Interviewer: We start with a 72-residue minibinder against a hemerythrin-like domain-containing protein from unclassified Deltaproteobacteria.

Target: MPTPKRIEWTPQFSVNVRALDEQHKRIFMMLDAINQIVRREKKGHDLIDVLDAMVLYVQEHFRDEERLLKQYNYPEFDEHKQGHKEFLRQTGGFRVRYFEGEEDQELGVELMRYLLRWVKNHIMVQDRAYSAYLNDLGVT

Starting binder: MSSEKSIIRMIERYAKKLRASIRDFFNLIDGYDIDWDDPDDQEIIAEQLLTLLKLVIAIFRRIYRKLRRRRR

Computed backbone of the complex, before any changes:
């Protein structure tokens, strides 16, 4: 599977909520780091650093996002929270596999596939839906 | 760097990751909006606890394997 040399957030991915755009940039940074590992192009990228970034993403942003959606009575809150639960489950699983000794390239391919699905299904669909809801309420 | 200093530094590095993993589990429990009556939330907590145990075991096994290799 050929991948681009770099994976970067661009304004076409904006959801018109500044805080969410900043969180999305973190996922793109993770994807770019994994892409370099899978392509074997740069020293200095270690898959554990991506896995640590995933944990921070969960800790810092899922709680605040869920509280915000509850505050504004977002109708699809339960579906949104299910995506967060699955991301948390996957984060733990990949970390265990890393320490069990799976090769970084093989594990990185699987992690990249998961994060790409996360971008497609959670960020580009679910986060855009609630961002539009919030924008209609005056939150940007 | 002596072999012993390298081993100690490796153990310290993995010990830091173990402490971080334990901290991360409790931060999740503290900050996650858990409905203790919801079977899905109960399952997530149980899964995260099991994952933490697996992670602890995997980290210790990795340390053990590296120490065994250095003695050979």
């Amino acid at each position: 599977m050929p991948t681009p040399k770099r994976i970067e957030w661009t304004p076409q991915f904006s959801v018109n909520v500044r805080a969410l755009d900043e969180q999305h940039k973190r996922i793109f940074m993770m994807l770019d780091a994994i892409n370099q590992i899978v392509r074997r192009e740069k020293k200095g990228h270690d898959l554990i650093d991506v896995l640590d970034a995933m944990v921070l993403y969960v800790q810092e942003h899922f709680r605040d996002e869920e509280r915000l959606l509850k505050q504004y009575n977002y109708p699809e809150f339960d579906e949104h929270k299910q995506g967060h639960k699955e991301f948390l489950r996957q984060t733990g699983g990949f970390r265990v596999r890393y320490f069990e000794g799976e090769e970084d390239q093989e594990l990185g391919v699987e992690l990249m596939r998961y994060l790409l699905r996360w971008v497609k299904n959670h960020i580009m669909v679910q986060d855009r839906a609630y961002s539009a809801y919030l924008n209609d309420l005056g939150v940007t | 760097m002596s072999s012993e200093k390298s081993i100690i530094r490796m153990i310290e590095r993995y010990a830091k990751k173990l402490r971080a993993s334990i901290r991360d589990f409790f931060n999740l429990i503290d900050g996650y909006d858990i409905d203790w009556d919801d079977p899905d939330d109960q399952e997530i907590i149980a899964e995260q606890l099991l994952t933490l145990l697996k992670l602890v075991i995997a980290i210790f096994r990795r340390i053990y394997r590296k120490l065994r290799r250095r003695r050979r």

How does this design sit?

Designer: Two binder helices lie against a mostly helical surface. In the first, Lys17, Ser21, Asp24 and Leu28 meet target Phe99, Arg95, Val55 and Leu88, respectively. In the second, Asp41 forms salt bridges with target Lys81 and Lys85, and Glu47 with target Arg89, while Leu55, Ala58 and Ile59 gather around target Phe99. All structures and outcomes here come from predicted complexes and their interface scores, with nothing measured.

Interviewer: What does D40F do in the second helix?

Designer: Predicted affinity decreases sharply. Binder Asp40 only grazes target Gln82 and Lys85, yet with phenylalanine there the binder cannot be placed reliably. Those faint contacts don't explain so large a loss. The template, meaning the best design so far, remains the starting one.

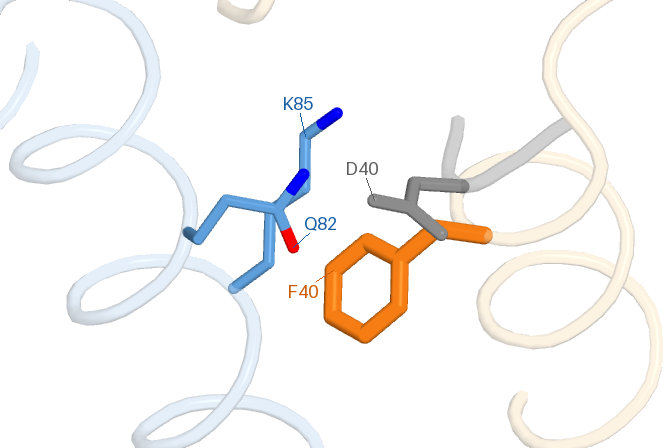
D40F beside target Gln82 and Lys85, with the old side chain gray, the new one orange and target residues blue. Here and below, any dashes link polar atoms that lie close in one sampled model; the description keeps to bonds found in a majority of the models.

Interviewer: And I44L+E47N, in the same helix?

Designer: The pair scores below the template and is dropped. Binder Ile44 rests against target Lys85 and Arg89, and binder Glu47 pairs with that arginine. Neutral asparagine cannot keep the salt bridge, which may matter, but the new pose is uncertain and the two edits can't be separated.

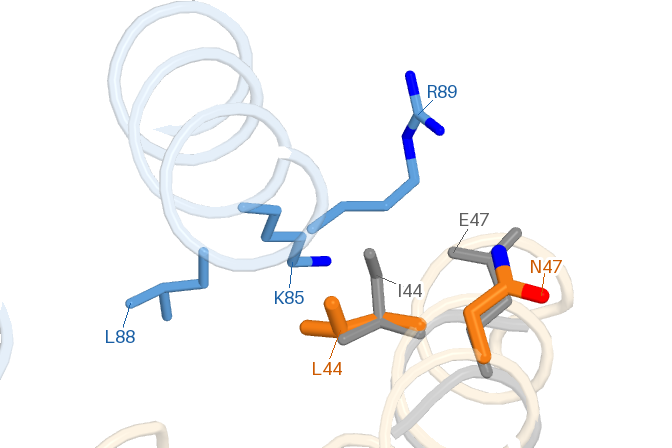
I44L+E47N with target Lys85, Leu88 and Arg89.

Interviewer: What about L28Y+A58W, one edit in each helix?

Designer: That is predicted to be very damaging. In the template, binder Leu28 touches target Leu88, and binder Ala58 sits against target Phe99 and Glu100. Either larger ring could crowd its site, though there is no dependable pose to check.

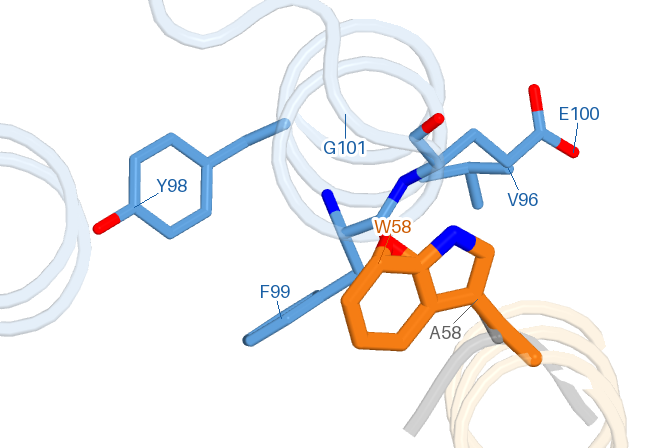
A58W near target Val96, Tyr98, Phe99 and Glu100.

Interviewer: How does E47F fare on its own?

Designer: It is expected to hurt. Phenylalanine could in principle stack against target Arg89, but it gives up the glutamate's salt bridge, and the prediction settles on no clear arrangement.

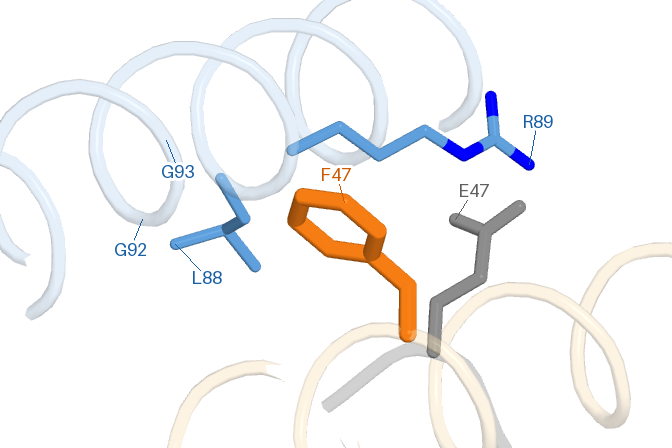
E47F with target Leu88, Arg89, Gly92 and Gly93.

Interviewer: And E47Y?

Designer: It is also inferior by the score, again without a trustworthy pose. Tyrosine adds a hydroxyl that can form hydrogen bonds, but it offers target Arg89 no negative charge.

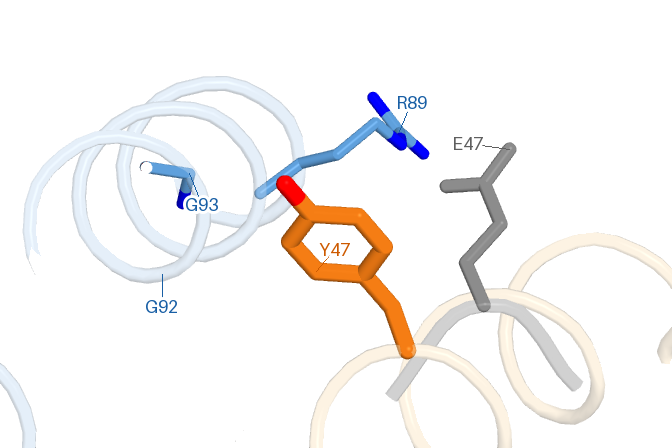
E47Y beside target Arg89, Gly92 and Gly93.

Interviewer: What happens with E47D?

Designer: Predicted affinity decreases, and the placement is uncertain. Aspartate keeps the charge but is one carbon shorter. Together, these variants suggest that this template needs both glutamate's charge and its reach to engage target Arg89, so binder Glu47 stays.

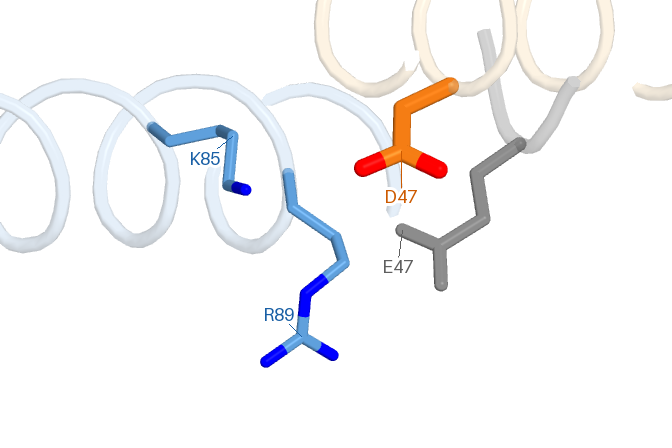
E47D with target Lys85 and Arg89.

Interviewer: One turn along that helix, what does T51V do?

Designer: It scores level with the template and isn't kept. Binder Thr51 lies against target Gly92. Valine, similar in size but nonpolar, holds that contact and adds target Val96. New contacts also appear elsewhere, including a hydrogen bond from binder Asn27 to target Gln59, with no net benefit.

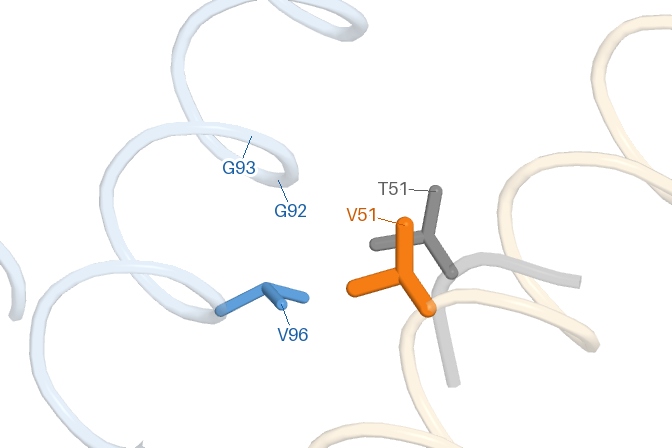
T51V near target Gly92, Gly93 and Val96.

Interviewer: What about D24L, in the first helix?

Designer: Predicted affinity increases, and this becomes the template. Binder Asp24 touched only target Val55. Leucine nestles among target Asp52, Val55, Leu56 and Arg95, with a backbone hydrogen bond to Gln59. It probably suits this spot because it covers nonpolar surface and removes a negative charge near target Asp52. Binder Lys17 also gains salt bridges to target Asp46 and Asp49, while binder Leu28 and Gln48 lose touch with target Leu88.

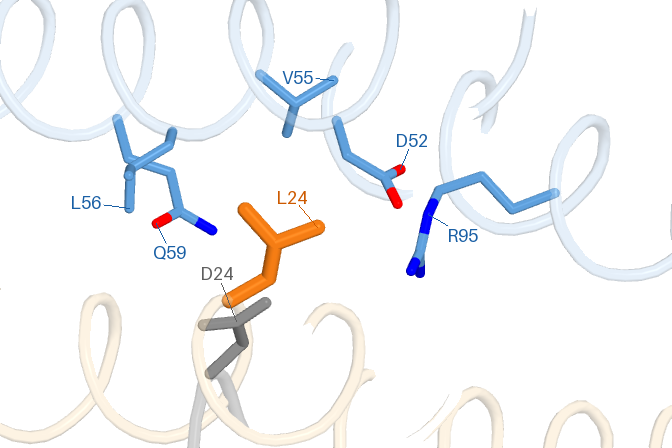
D24L among target Asp52, Val55, Leu56, Gln59 and Arg95.

Interviewer: And R23L, next door?

Designer: It is predicted to be tolerated, with no gain, so arginine stays. Either side chain leans on target Leu56, which suggests arginine's carbon stem already supplies that contact. Elsewhere, binder Arg62 gains a salt bridge to target Glu103, and binder Tyr32 loses a hydrogen bond to target Glu66.

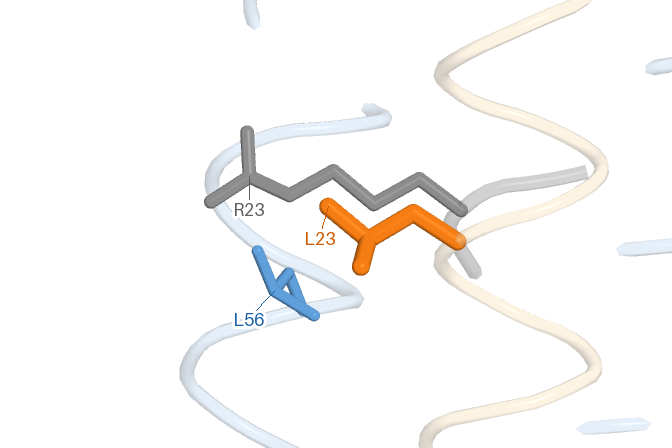
R23L beside target Leu56.

Interviewer: How does R65N do, late in the second helix?

Designer: Predicted affinity is essentially unchanged, and the template stands. Binder Arg65 only brushes target Phe99, Glu100 and Glu102, and asparagine makes no lasting contact. The position appears peripheral.

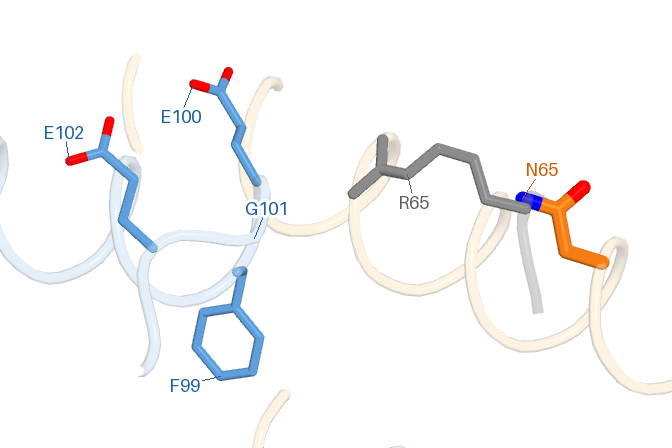
R65N near target Phe99, Glu100, Gly101 and Glu102.

Interviewer: What does D40F do on the template carrying Leu24?

Designer: Here it is predicted to be advantageous, and it is carried forward. Binder Asp40's hydrogen bond to target Gln82 gives way to a ring lying against Gln82 and Lys85, plausibly along their carbon stems. Far away, binder Arg13 gains salt bridges to target Asp46 and Glu103 and a hydrogen bond to Tyr98, while binder Arg62 loses its bond to that tyrosine's backbone. The same edit scores very poorly on the starting design, so Leu24 may establish a pose in which the ring is useful.

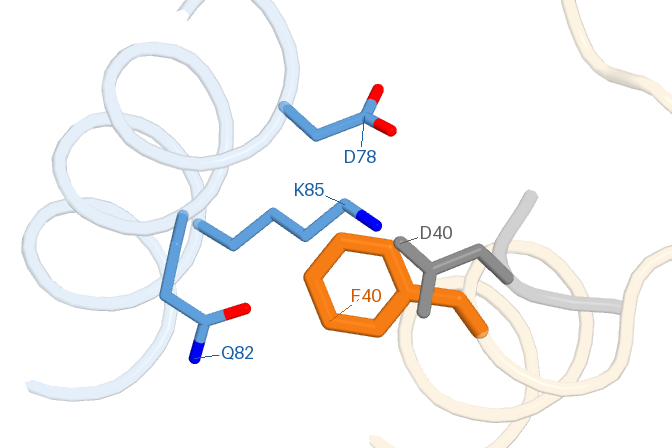
D40F with target Asp78, Gln82 and Lys85.

Interviewer: And R13N+K17V, in the first helix?

Designer: The pair scores far below the template. Binder Arg13 bridges to target Asp46 and Glu103. Binder Lys17 bridges to target Asp46 and Asp49 while lying against Ile48, Tyr98 and Phe99. With two shorter, neutral residues, no reliable complex emerges. Losing positive charge at this acidic patch is a likely cause, though neither edit is tested alone.

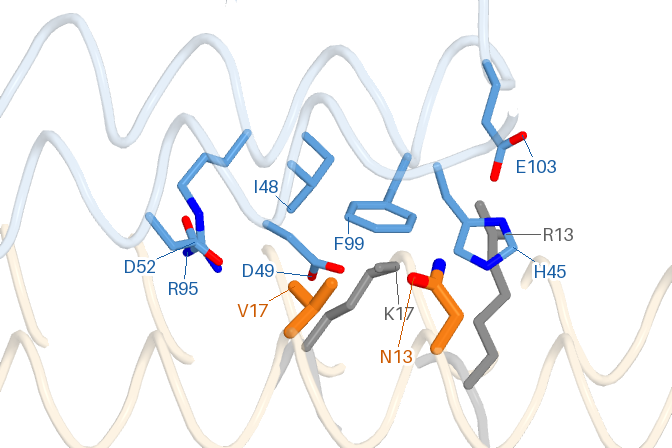
R13N+K17V near target Ile48, Asp49, Phe99 and Glu103.

Interviewer: What about E43Q, in the second helix?

Designer: Predicted affinity decreases steeply. Binder Glu43 has no consistent partner in this template, and glutamine only skims target Arg89. Binder Arg13 loses target Tyr98 and Glu103, and binder Tyr14 also comes off Tyr98. An acid may complement the positive target surface nearby, but the local contacts don't account for the size of the drop.

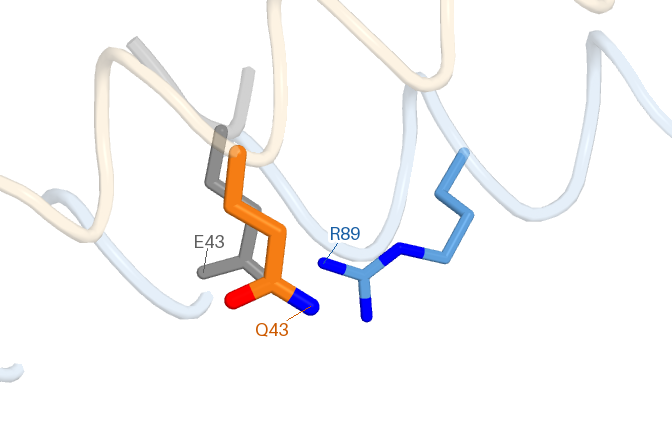
E43Q beside target Arg89.

Interviewer: How does the trial with L50K come out?

Designer: It is expected to hurt badly. Binder Leu50, in the second helix, makes no regular contact with the target, and lysine scarcely reaches target Val96. Yet the binder shifts, and its Arg13 loses target Asp46, Tyr98 and Glu103. Leucine may support the binder's own structure, so a position without target contacts isn't necessarily free to change.

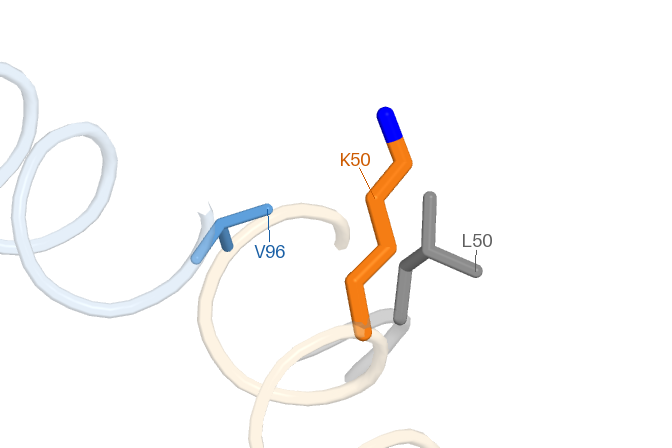
L50K near target Val96, with the old binder laid onto the new pose.

Interviewer: And K17R?

Designer: It is far inferior by the score. Arginine keeps the salt bridges to target Asp46 and Asp49 and the contacts with Ile48 and Phe99, but loses Tyr98. Binder Arg13 also loses its links to target Asp46, Tyr98 and Glu103. Perhaps arginine's broader tip disturbs its neighbor where the slimmer lysine fits.

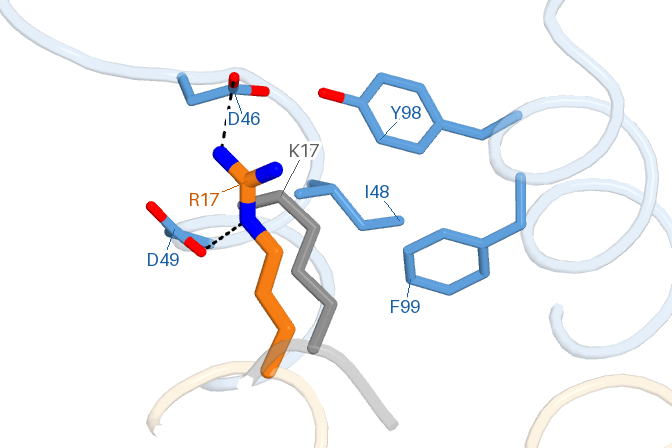
K17R among target Asp46, Ile48, Asp49, Tyr98 and Phe99.

Interviewer: What does A58K do?

Designer: It is predicted to be highly damaging. Binder Ala58 fits against target Phe99 and Glu100, whereas lysine makes only glancing contact with Tyr98, Phe99 and Gly101. The binder moves, and its Lys16 gains a salt bridge to target Asp49 while its Arg13 again loses its partners. The site probably favors a small residue, which also fits the earlier pair containing A58W.

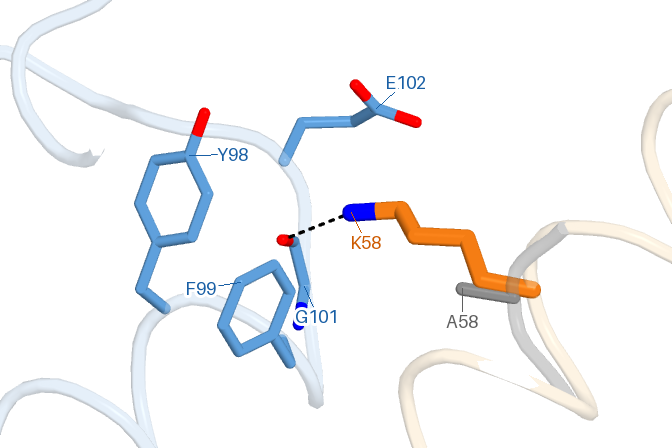
A58K near target Tyr98, Phe99 and Gly101, with the old binder laid onto the new pose.

Interviewer: What about Y32R+I44L, in the connecting loop and the second helix?

Designer: The pair scores above the template and replaces it. Binder Tyr32 hydrogen-bonded to target Glu66 and touched Lys81, while arginine forms a salt bridge with Glu66. Binder Leu44 rests on target Lys85, as isoleucine did. Binder Glu47 gains contact with target Arg89, though some links go, including binder Arg13's to target Glu103. The new charge pair is a plausible contributor, but neither edit can take the credit alone.

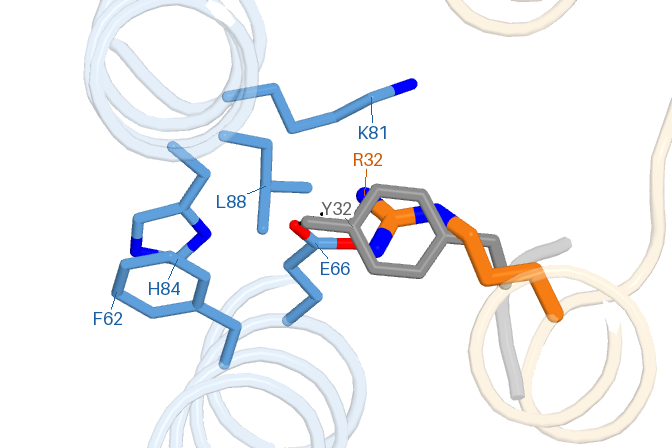
Y32R with target Phe62, Glu66, Lys81 and His84.

Interviewer: And E43Q+E47F?

Designer: Predicted affinity decreases, so both are left out. Binder Phe47 spreads over target Arg89, Gly92, Gly93 and Val96, where glutamate touched only Arg89. At binder position 43, a salt bridge to target Lys85 is traded for a hydrogen bond and packing with Arg89. The pose changes, and binder Arg13 and Tyr14 come away from target Tyr98, with Arg13 also losing Asp46. Those losses may outweigh the added packing.

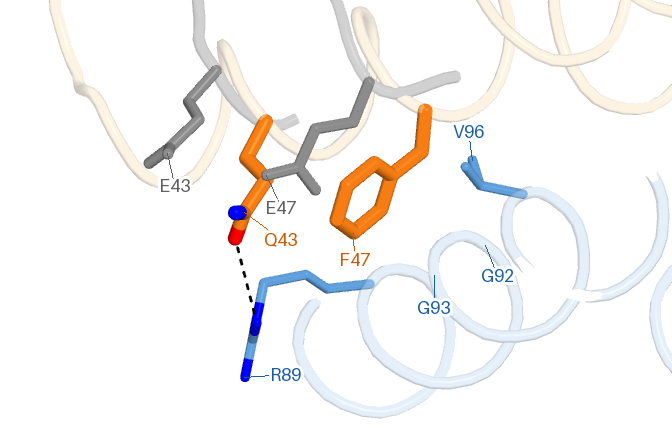
E43Q+E47F near target Arg89, Gly92, Gly93 and Val96, with the old binder laid onto the new pose.

Interviewer: Which design is best overall?

Designer: The one carrying D24L+Y32R+D40F+I44L. It scores far above the start, and its interface is predicted with confidence.

Final binder: MSSEKSIIRMIERYAKKLRASIRLFFNLIDGRDIDWDDPFDQELIAEQLLTLLKLVIAIFRRIYRKLRRRRR

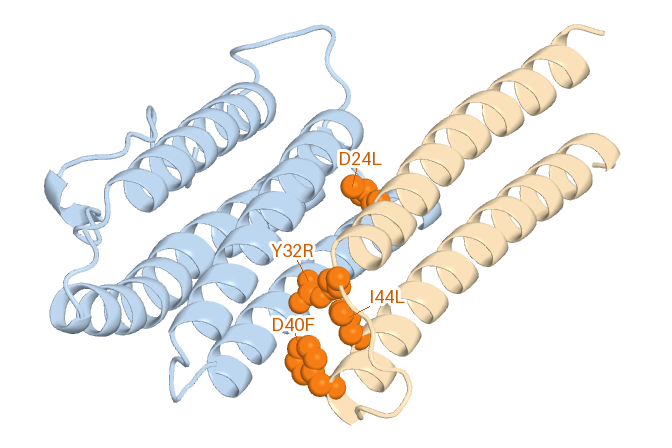
The whole final complex, with the target pale blue, the binder pale orange and the side chains that differ from the start as orange spheres.

Interviewer: So what does this target want from a binder?

Designer: In the binder's first helix, the predictions favor Arg13 and Lys17 facing the acidic patch at target Asp46 and Asp49, an aromatic Tyr14 against target Tyr98 and Phe99, and a nonpolar Leu24 over target Val55 and Leu56. In the loop, binder Arg32 pairs with target Glu66, an edit favored together with Leu44.

Along the second helix, they favor Phe40 against target Gln82 and Lys85 once Leu24 is present, and glutamates at binder positions 43 and 47 near target Lys85 and Arg89. Nonpolar binder Leu55 and Ile59, with the small Ala58, surround target Phe99.

They disfavor long or bulky side chains at binder position 58, lysine at 50, arginine at 17 and replacing either glutamate. Several low-scoring edits loosen binder Arg13 from a distance, so the predictions favor added contacts that leave its hold on target Asp46 and Tyr98 intact.